User: The target is small ribosomal subunit protein bS20 from Actinomycetes: MANIKSQQKRNKTNERARLRNKSVKSSLRTAVRAFREAAHAGDKEKAAELLVSTNRKLDKAASKGVIHKNQAANKKSALAQALNKL
The starting binder is a nanobody: QVQLVESGGGLVQAGGSLRLSCAASRSVFNIIDMGWYRQAPGKQRELVADILKGGSAYYADSVKGRFTIARDNAKNTAYLQMNSLKPEDTAVYYCNALILGRRAISLWGQGTQVTVSS

Backbone model:
């Protein structure tokens, strides 16, 4: 009885975490796409602003455990390098 | 060459206030973002607050409602007002600026110790 209720609560918590992680990752992909679009259009100032906001999202996602801190660091470096190629 | 000149900081009792300043050492073109990171001993550096050229500000959840960031674009200077300080705010605070010229340059200040005693 107690094990079944604990398992059901744990299953709901796991599903909420799974959905939150999917939403956060989708938001990150949208932010990176927006950066790439501004860069393609040659709008360096907009790309730089989008870099700042994307880095905030990456750091927040890493602090929540949605992505590893190394993934966040690698992505931030890649975006900075892409900005400097403009 | 451009440097970030930081001032403020020091020792304060819990509940007290401090104001940090960060200024570019000379006039520079197009500072996109200015802000502060902090690092406590044994911990990773974390973003505290930053502010875009247009005035849009971001705050870490741990400082919302207590810290206020502002910038004076004419002086290339940012200010961090830190109210209701807690011992957990004790760290070295580093100013950071993203300057957009021919290339994007991320500059860091020397760091300022903030110590909050209980």
């Amino acid at each position: 009885m107690a094990n079944i209720k604990s398992q059901q609560k744990r299953n709901k918590t796991n599903e909420r975490a799974r959905l939150r992680n999917k939403s956060v990752k989708s938001s990150l992909r949208t932010a990176v796409r927006a950066f790439r679009e501004a860069a393609h259009a040659g709008d360096k100032e907009k790309a730089a602003e989008l870099l700042v906001s994307t880095n905030r999202k990456l750091d927040k996602a890493a602090s929540k455990g949605v992505i590893h801190k190394n993934q966040a660091a690698n992505k931030k470096s890649a975006l900075a390098q892409a900005l400097n190629k403009l | 060459q451009v440097q970030l000149v930081e001032s403020g900081g020091g020792l304060v009792q819990a509940g007290g206030s401090l104001r940090l300043s960060c200024a570019a050492s000379r006039s520079v073109f197009n500072i996109i973002d200015m802000g502060w990171y902090r690092q406590a001993p044994g911990k990773q550096r974390e973003l505290v607050a930053d502010i875009l050229k247009g005035g849009s500000a971001y705050y870490a959840d741990s400082v919302k409602g207590r810290f206020t960031i502002a910038r004076d674009n004419a002086k290339n200077t940012a200010y961090l007002q830190m109210n209701s300080l807690k011992p957990e705010d004790t760290a070295v605070y580093y100013c950071n600026a993203l300057i957009l010229g021919r290339r994007a340059i991320s500059l860091w200040g020397q760091g300022t110790q903030v110590t909050v005693s209980s």
How does it sit on the target?

Model: It lies against a helical surface. Numbering runs sequentially along each chain, without an antibody scheme. In the binder's CDR1, I32 rests on target E45, A48 and E49, and D33 on V52. In CDR2, D50 and K53 form salt bridges with target R56 and E45, while L52 lies against V52 and Y58 against R56. In CDR3, L100 covers target K44, E45 and A48, and R102, R103 and A104 reach K44, L83 and N84. All structures and binding effects here are computed predictions, not measurements.

User: The first candidate, L52S/Y58F, changes the binder residues against target V52 and R56. Is it a stronger binder than the start?

Model: No, it is predicted to be far weaker, with no reliable pose. Serine offers little nonpolar surface to a valine, and phenylalanine lacks tyrosine's hydroxyl. Either loss could matter.

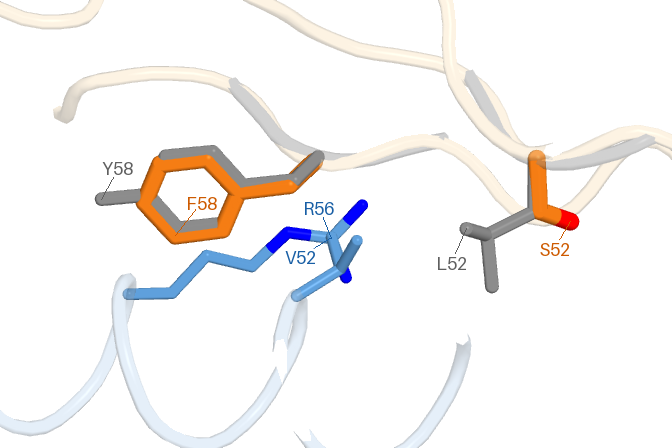
L52S/Y58F is overlaid on the earlier pose near V52 and R56, with old side chains gray, new ones orange and target residues blue. Dashes in these pictures mark polar contacts in a single prediction; the discussion ignores those that don't recur across predictions.

User: Binder R103 touches target N84, while A104 rests on L83 and has a backbone hydrogen bond to N84. Predict the outcome of R103G/A104G on complex formation.

Model: It is predicted to be strongly disfavoured, and the binder has no clear placement. Two adjacent glycines remove side-chain contacts and probably loosen CDR3.

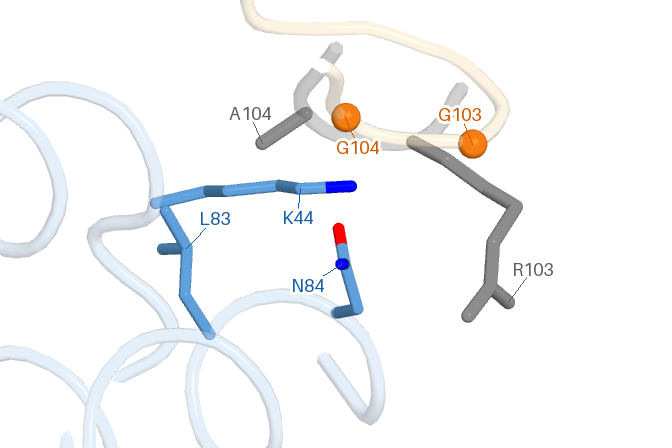
R103G/A104G is overlaid on the earlier pose beside target K44, L83 and N84.

User: F29S/R103G pairs the same N84 contact with a CDR1 residue that has no steady hold on the target. How's binding affected?

Model: Very negatively, in the prediction, with no dependable pose. Keeping A104 is not enough. F29 might support its own loop, but its effect can't be separated from R103G.

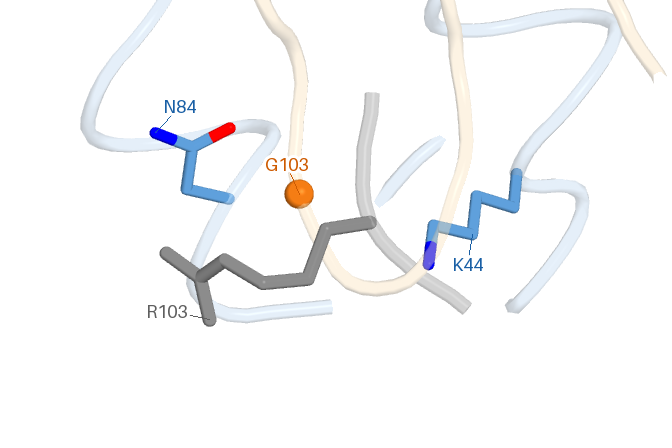
R103G is shown with target K44 and N84.

User: Binder K53 pairs with target E45, and L100 covers K44, E45 and A48. Is K53N/L100D an upgrade or a downgrade?

Model: A large predicted downgrade, leaving the pose uncertain. Asparagine gives up the positive charge, and aspartate puts a negative one near E45 in place of a nonpolar contact. Both plausibly suit this acidic spot poorly.

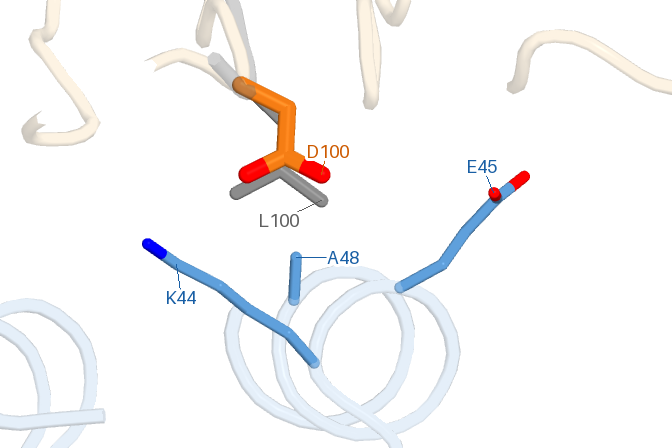
L100D is overlaid on the earlier pose among target K44, E45 and A48.

User: D50E/G101V changes the binder's salt bridge to target R56 and a glycine that grazes K44. Does it bind more strongly than the best design so far?

Model: No, it is expected to bind far more weakly, and no convincing pose emerges. Glutamate keeps the charge but may be too long for the pairing, while valine may restrict a bend that glycine allows.

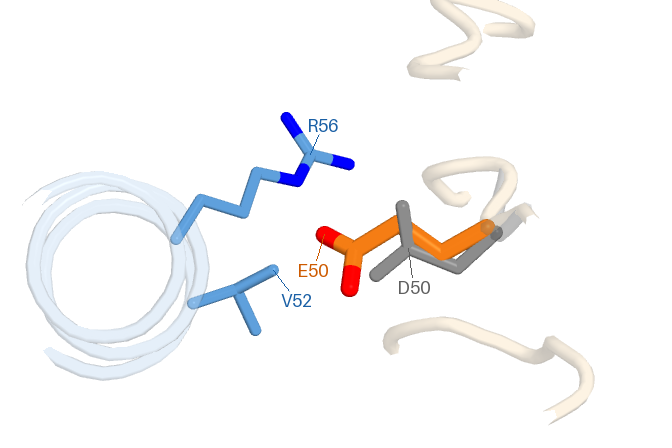
D50E is overlaid on the earlier pose near target V52 and R56.

User: What does Y58W/R103D do to complex formation? The old residues touch target R56 and N84, respectively.

Model: It is predicted to be disfavoured, though less severely than with the earlier candidates. The pose is again unreliable. Tryptophan keeps an aromatic face for R56 but is bulkier, and R103D reverses a charge, so either may fit poorly.

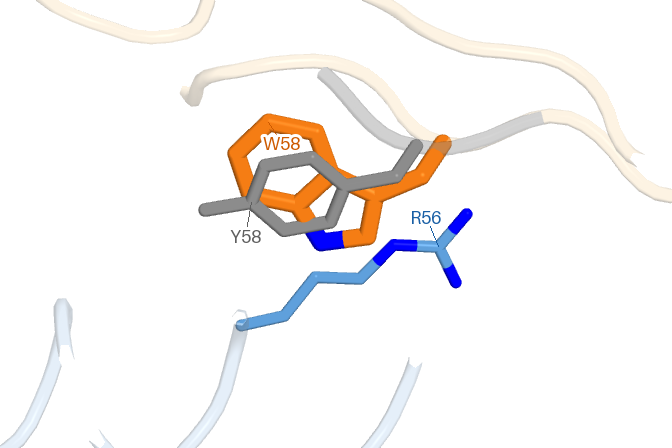
Y58W is shown beside target R56.

User: Binder D33 sits against target V52, and R103 against N84. How's binding affected by D33Y/R103G?

Model: The predicted effect is strongly negative, without a trustworthy pose. Tyrosine could crowd V52, but every candidate carrying R103G has fared badly, so D33Y can't be judged alone.

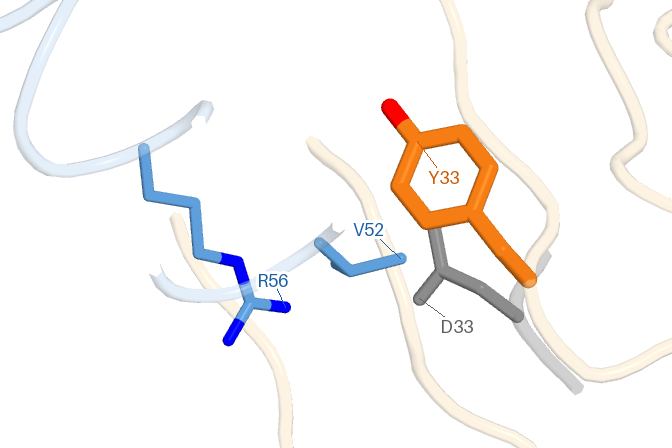
D33Y is shown with target V52 and R56.

User: Binder Y58 lies against target R56, and R102 has a backbone hydrogen bond to K44. Upgrade or downgrade for Y58L/R102E?

Model: A steep computed downgrade, with the placement unresolved. Leucine lacks the flat ring that suits arginine's guanidinium group. A backbone bond need not depend on the side chain, so that contact doesn't explain any cost of R102E.

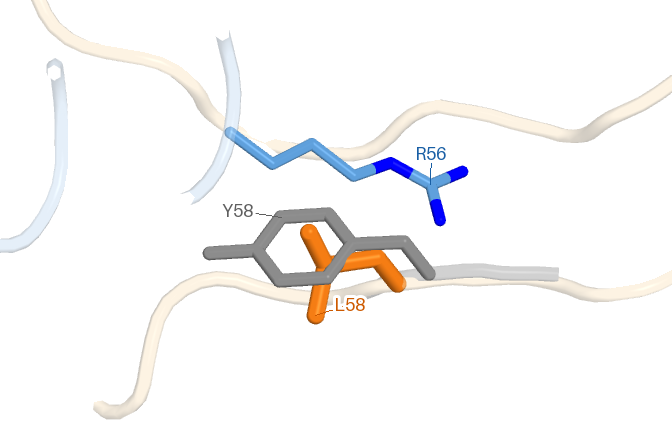
Y58L is shown beside target R56.

User: Binder N30 only brushes target E45, while D50 pairs with R56. Is N30L/D50E stronger than the best design so far?

Model: No, far weaker by prediction, and it finds no reliable pose. D50E has now fared badly with two different partners, which suggests that length matters as well as charge, without isolating it.

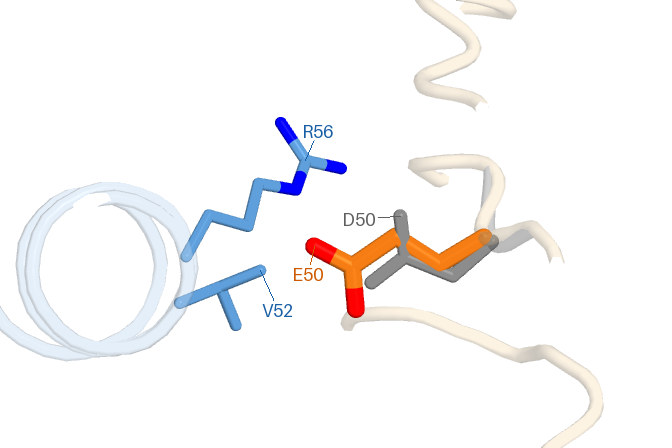
D50E is laid onto the earlier pose beside target V52 and R56.

User: Binder A104 contacts target L83 and N84, and S106 has no steady contact. Predict how A104N/S106F affects complex formation.

Model: It is predicted to be favoured, and this becomes the best design so far. N104 hydrogen-bonds to target K44, N84 and the backbone of L83, while F106 rests on A80. The amide probably satisfies polar groups that alanine's methyl cannot, and the ring adds nonpolar contact, though the credit can't be divided.

Other contacts shift too. Binder Q44 now meets target K69, L47 meets R56, and S56 gains a backbone hydrogen bond to R56. The I32 contact with E45, the R102 bond to K44 and the R103 contact with N84 disappear.

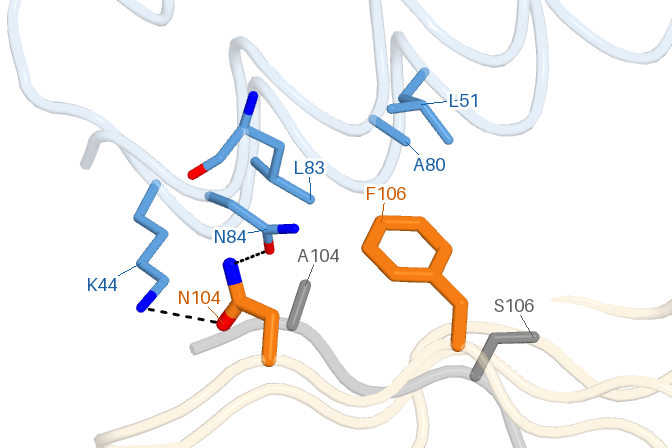
A104N/S106F is shown with target K44, L51, A80, L83 and N84.

User: With A104N/S106F carried forward, binder L98 lies against target A48 and L83, and L100 against K44, E45 and A48. How's binding affected by L98K/L100N?

Model: Very negatively, as modelled, with no settled pose. Swapping two leucines for a charged and a polar residue probably spoils the nonpolar packing around A48.

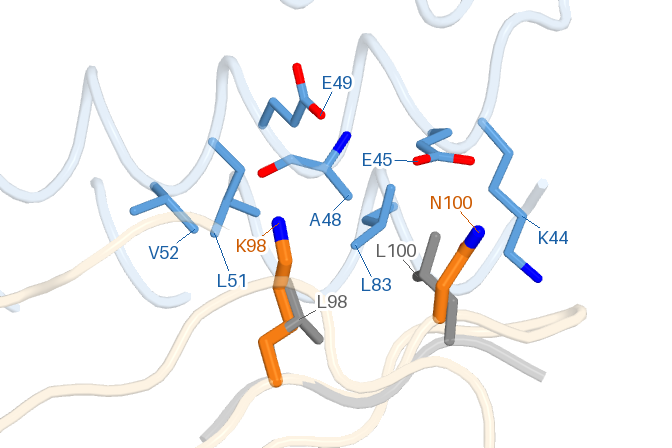
L98K/L100N is overlaid on the earlier pose among target K44, E45, A48, E49, L51, V52 and L83.

User: Is Y58N/L98V an upgrade or a downgrade? It changes the binder's ring against target R56 and its leucine against A48 and L83.

Model: A large predicted downgrade, with no dependable placement. Asparagine removes the ring, and valine, though nonpolar, may not reach as far as leucine. All four replacements for Y58 have fared worse, always alongside another mutation.

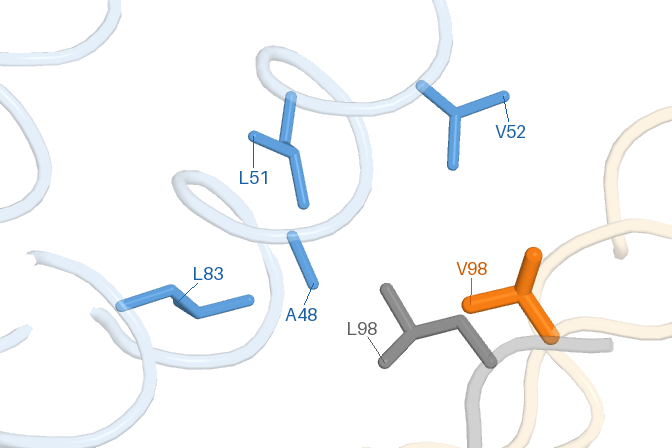
L98V is shown with target A48, L51, V52 and L83.

User: D50E/L100H alters the binder's salt bridge to target R56 and its cover over K44, E45 and A48. Is it stronger than the best design so far?

Model: No, it is predicted to be much weaker, and its pose is uncertain. Histidine, like aspartate and asparagine, is more polar than leucine and may pack poorly here, but D50E could also account for the drop.

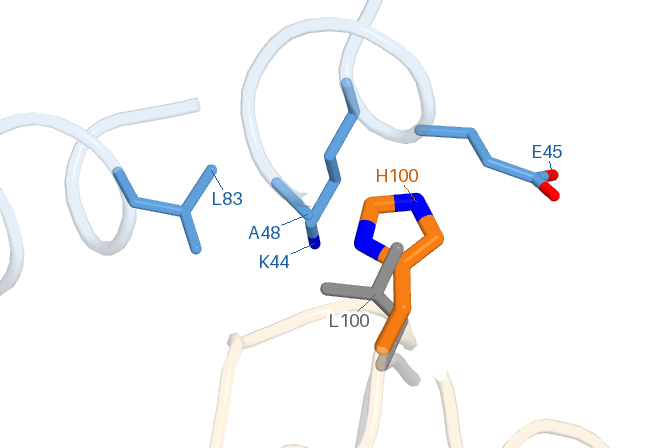
L100H is overlaid on the earlier pose near target K44, E45, A48 and L83.

User: Binder D50 and S56 both engage target R56, through a salt bridge and a backbone hydrogen bond. What is the outlook for complex formation with D50S/S56W?

Model: It is predicted to be heavily disfavoured, with no credible pose. Serine removes the countercharge to R56, and tryptophan may crowd the same arginine.

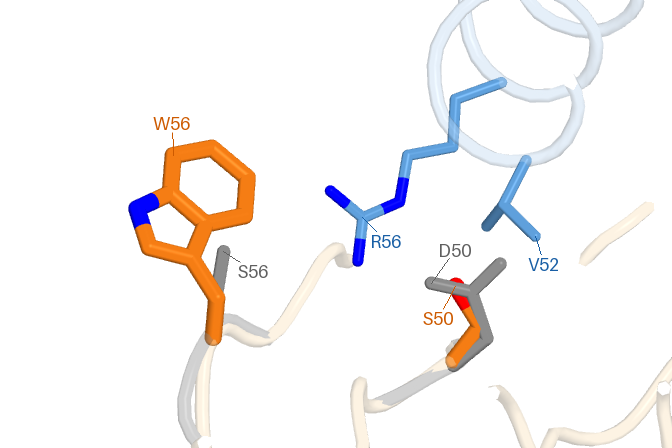
D50S/S56W is overlaid on the earlier pose beside target V52 and R56.

User: How's binding affected by S56Y/L98V? The serine bonds to target R56, and the leucine touches A48 and L83.

Model: Very negatively, according to the prediction, and the placement is unclear. Both large aromatics at binder position 56 have fared badly, hinting at limited room, though L98V is also a repeat suspect.

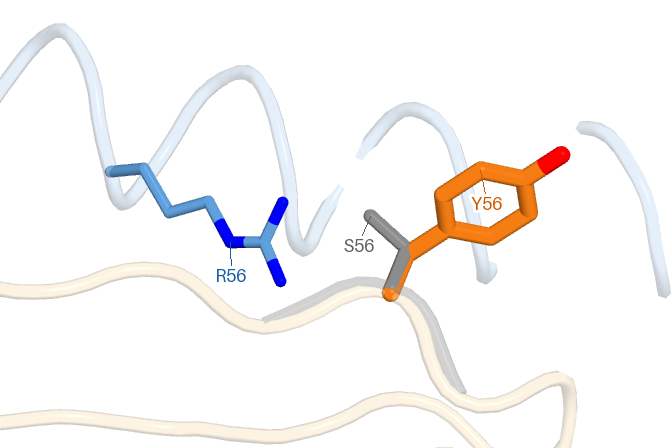
S56Y is overlaid on the earlier pose next to target R56.

User: Binder D33 rests on target V52, and A57 just grazes R56. Is D33N/A57D an upgrade or a downgrade?

Model: A predicted upgrade, making it the best design so far. N33 still rests on V52 and D57 still only grazes R56, so the contacts don't explain the gain. A neutral amide may be easier to bury against valine, or the new aspartate may attract R56 from a distance.

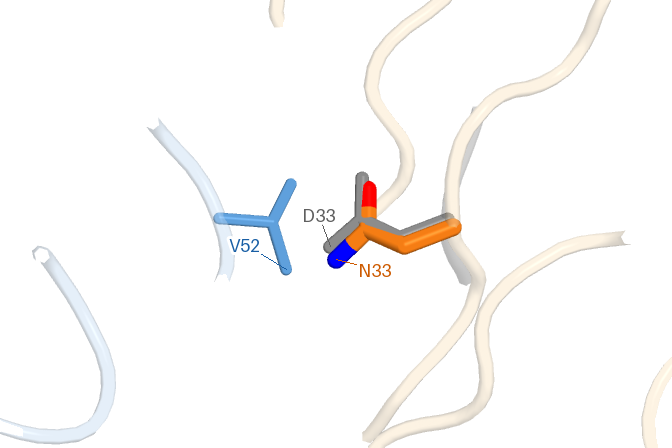
D33N is shown against target V52.

User: Which design is best overall, and what does this target want?

Model: The best carries D33N/A57D/A104N/S106F: QVQLVESGGGLVQAGGSLRLSCAASRSVFNIINMGWYRQAPGKQRELVADILKGGSDYYADSVKGRFTIARDNAKNTAYLQMNSLKPEDTAVYYCNALILGRRNIFLWGQGTQVTVSS

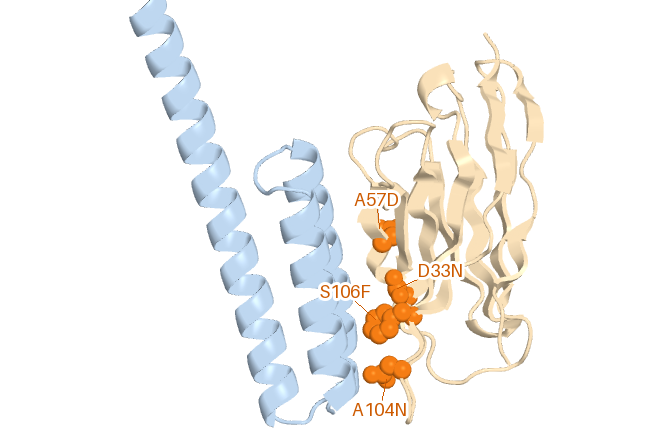
The final complex has the target in pale blue, the binder in pale orange and side chains that differ from the start as orange spheres.

It is predicted to bind far better than the start, with moderate confidence in the interface. Because mutations come in pairs, individual preferences remain inferences.

Around target R56, the predictions favor a short acid at binder position 50, tyrosine at 58 and a small polar residue at 56. Target E45 pairs with binder K53. The nonpolar patch of target A48, V52 and L83 appears to suit leucines at binder positions 52, 98 and 100, with I32 and a compact, neutral N33 alongside. In CDR3, they favor an amide at 104 to link target K44 and N84, together with an aromatic at 106 against A80.

The framework contributes too: binder Y37 hydrogen-bonds to target D59, L47 lies against R56 and D59, Q44 meets K69, and D61 forms a salt bridge with K60, although binder K64 puts a like charge nearby.

The predictions argue against lengthening or neutralizing binder D50, replacing Y58, adding bulk at 56, shortening those leucines or making them polar, and putting glycine at 103 or 104.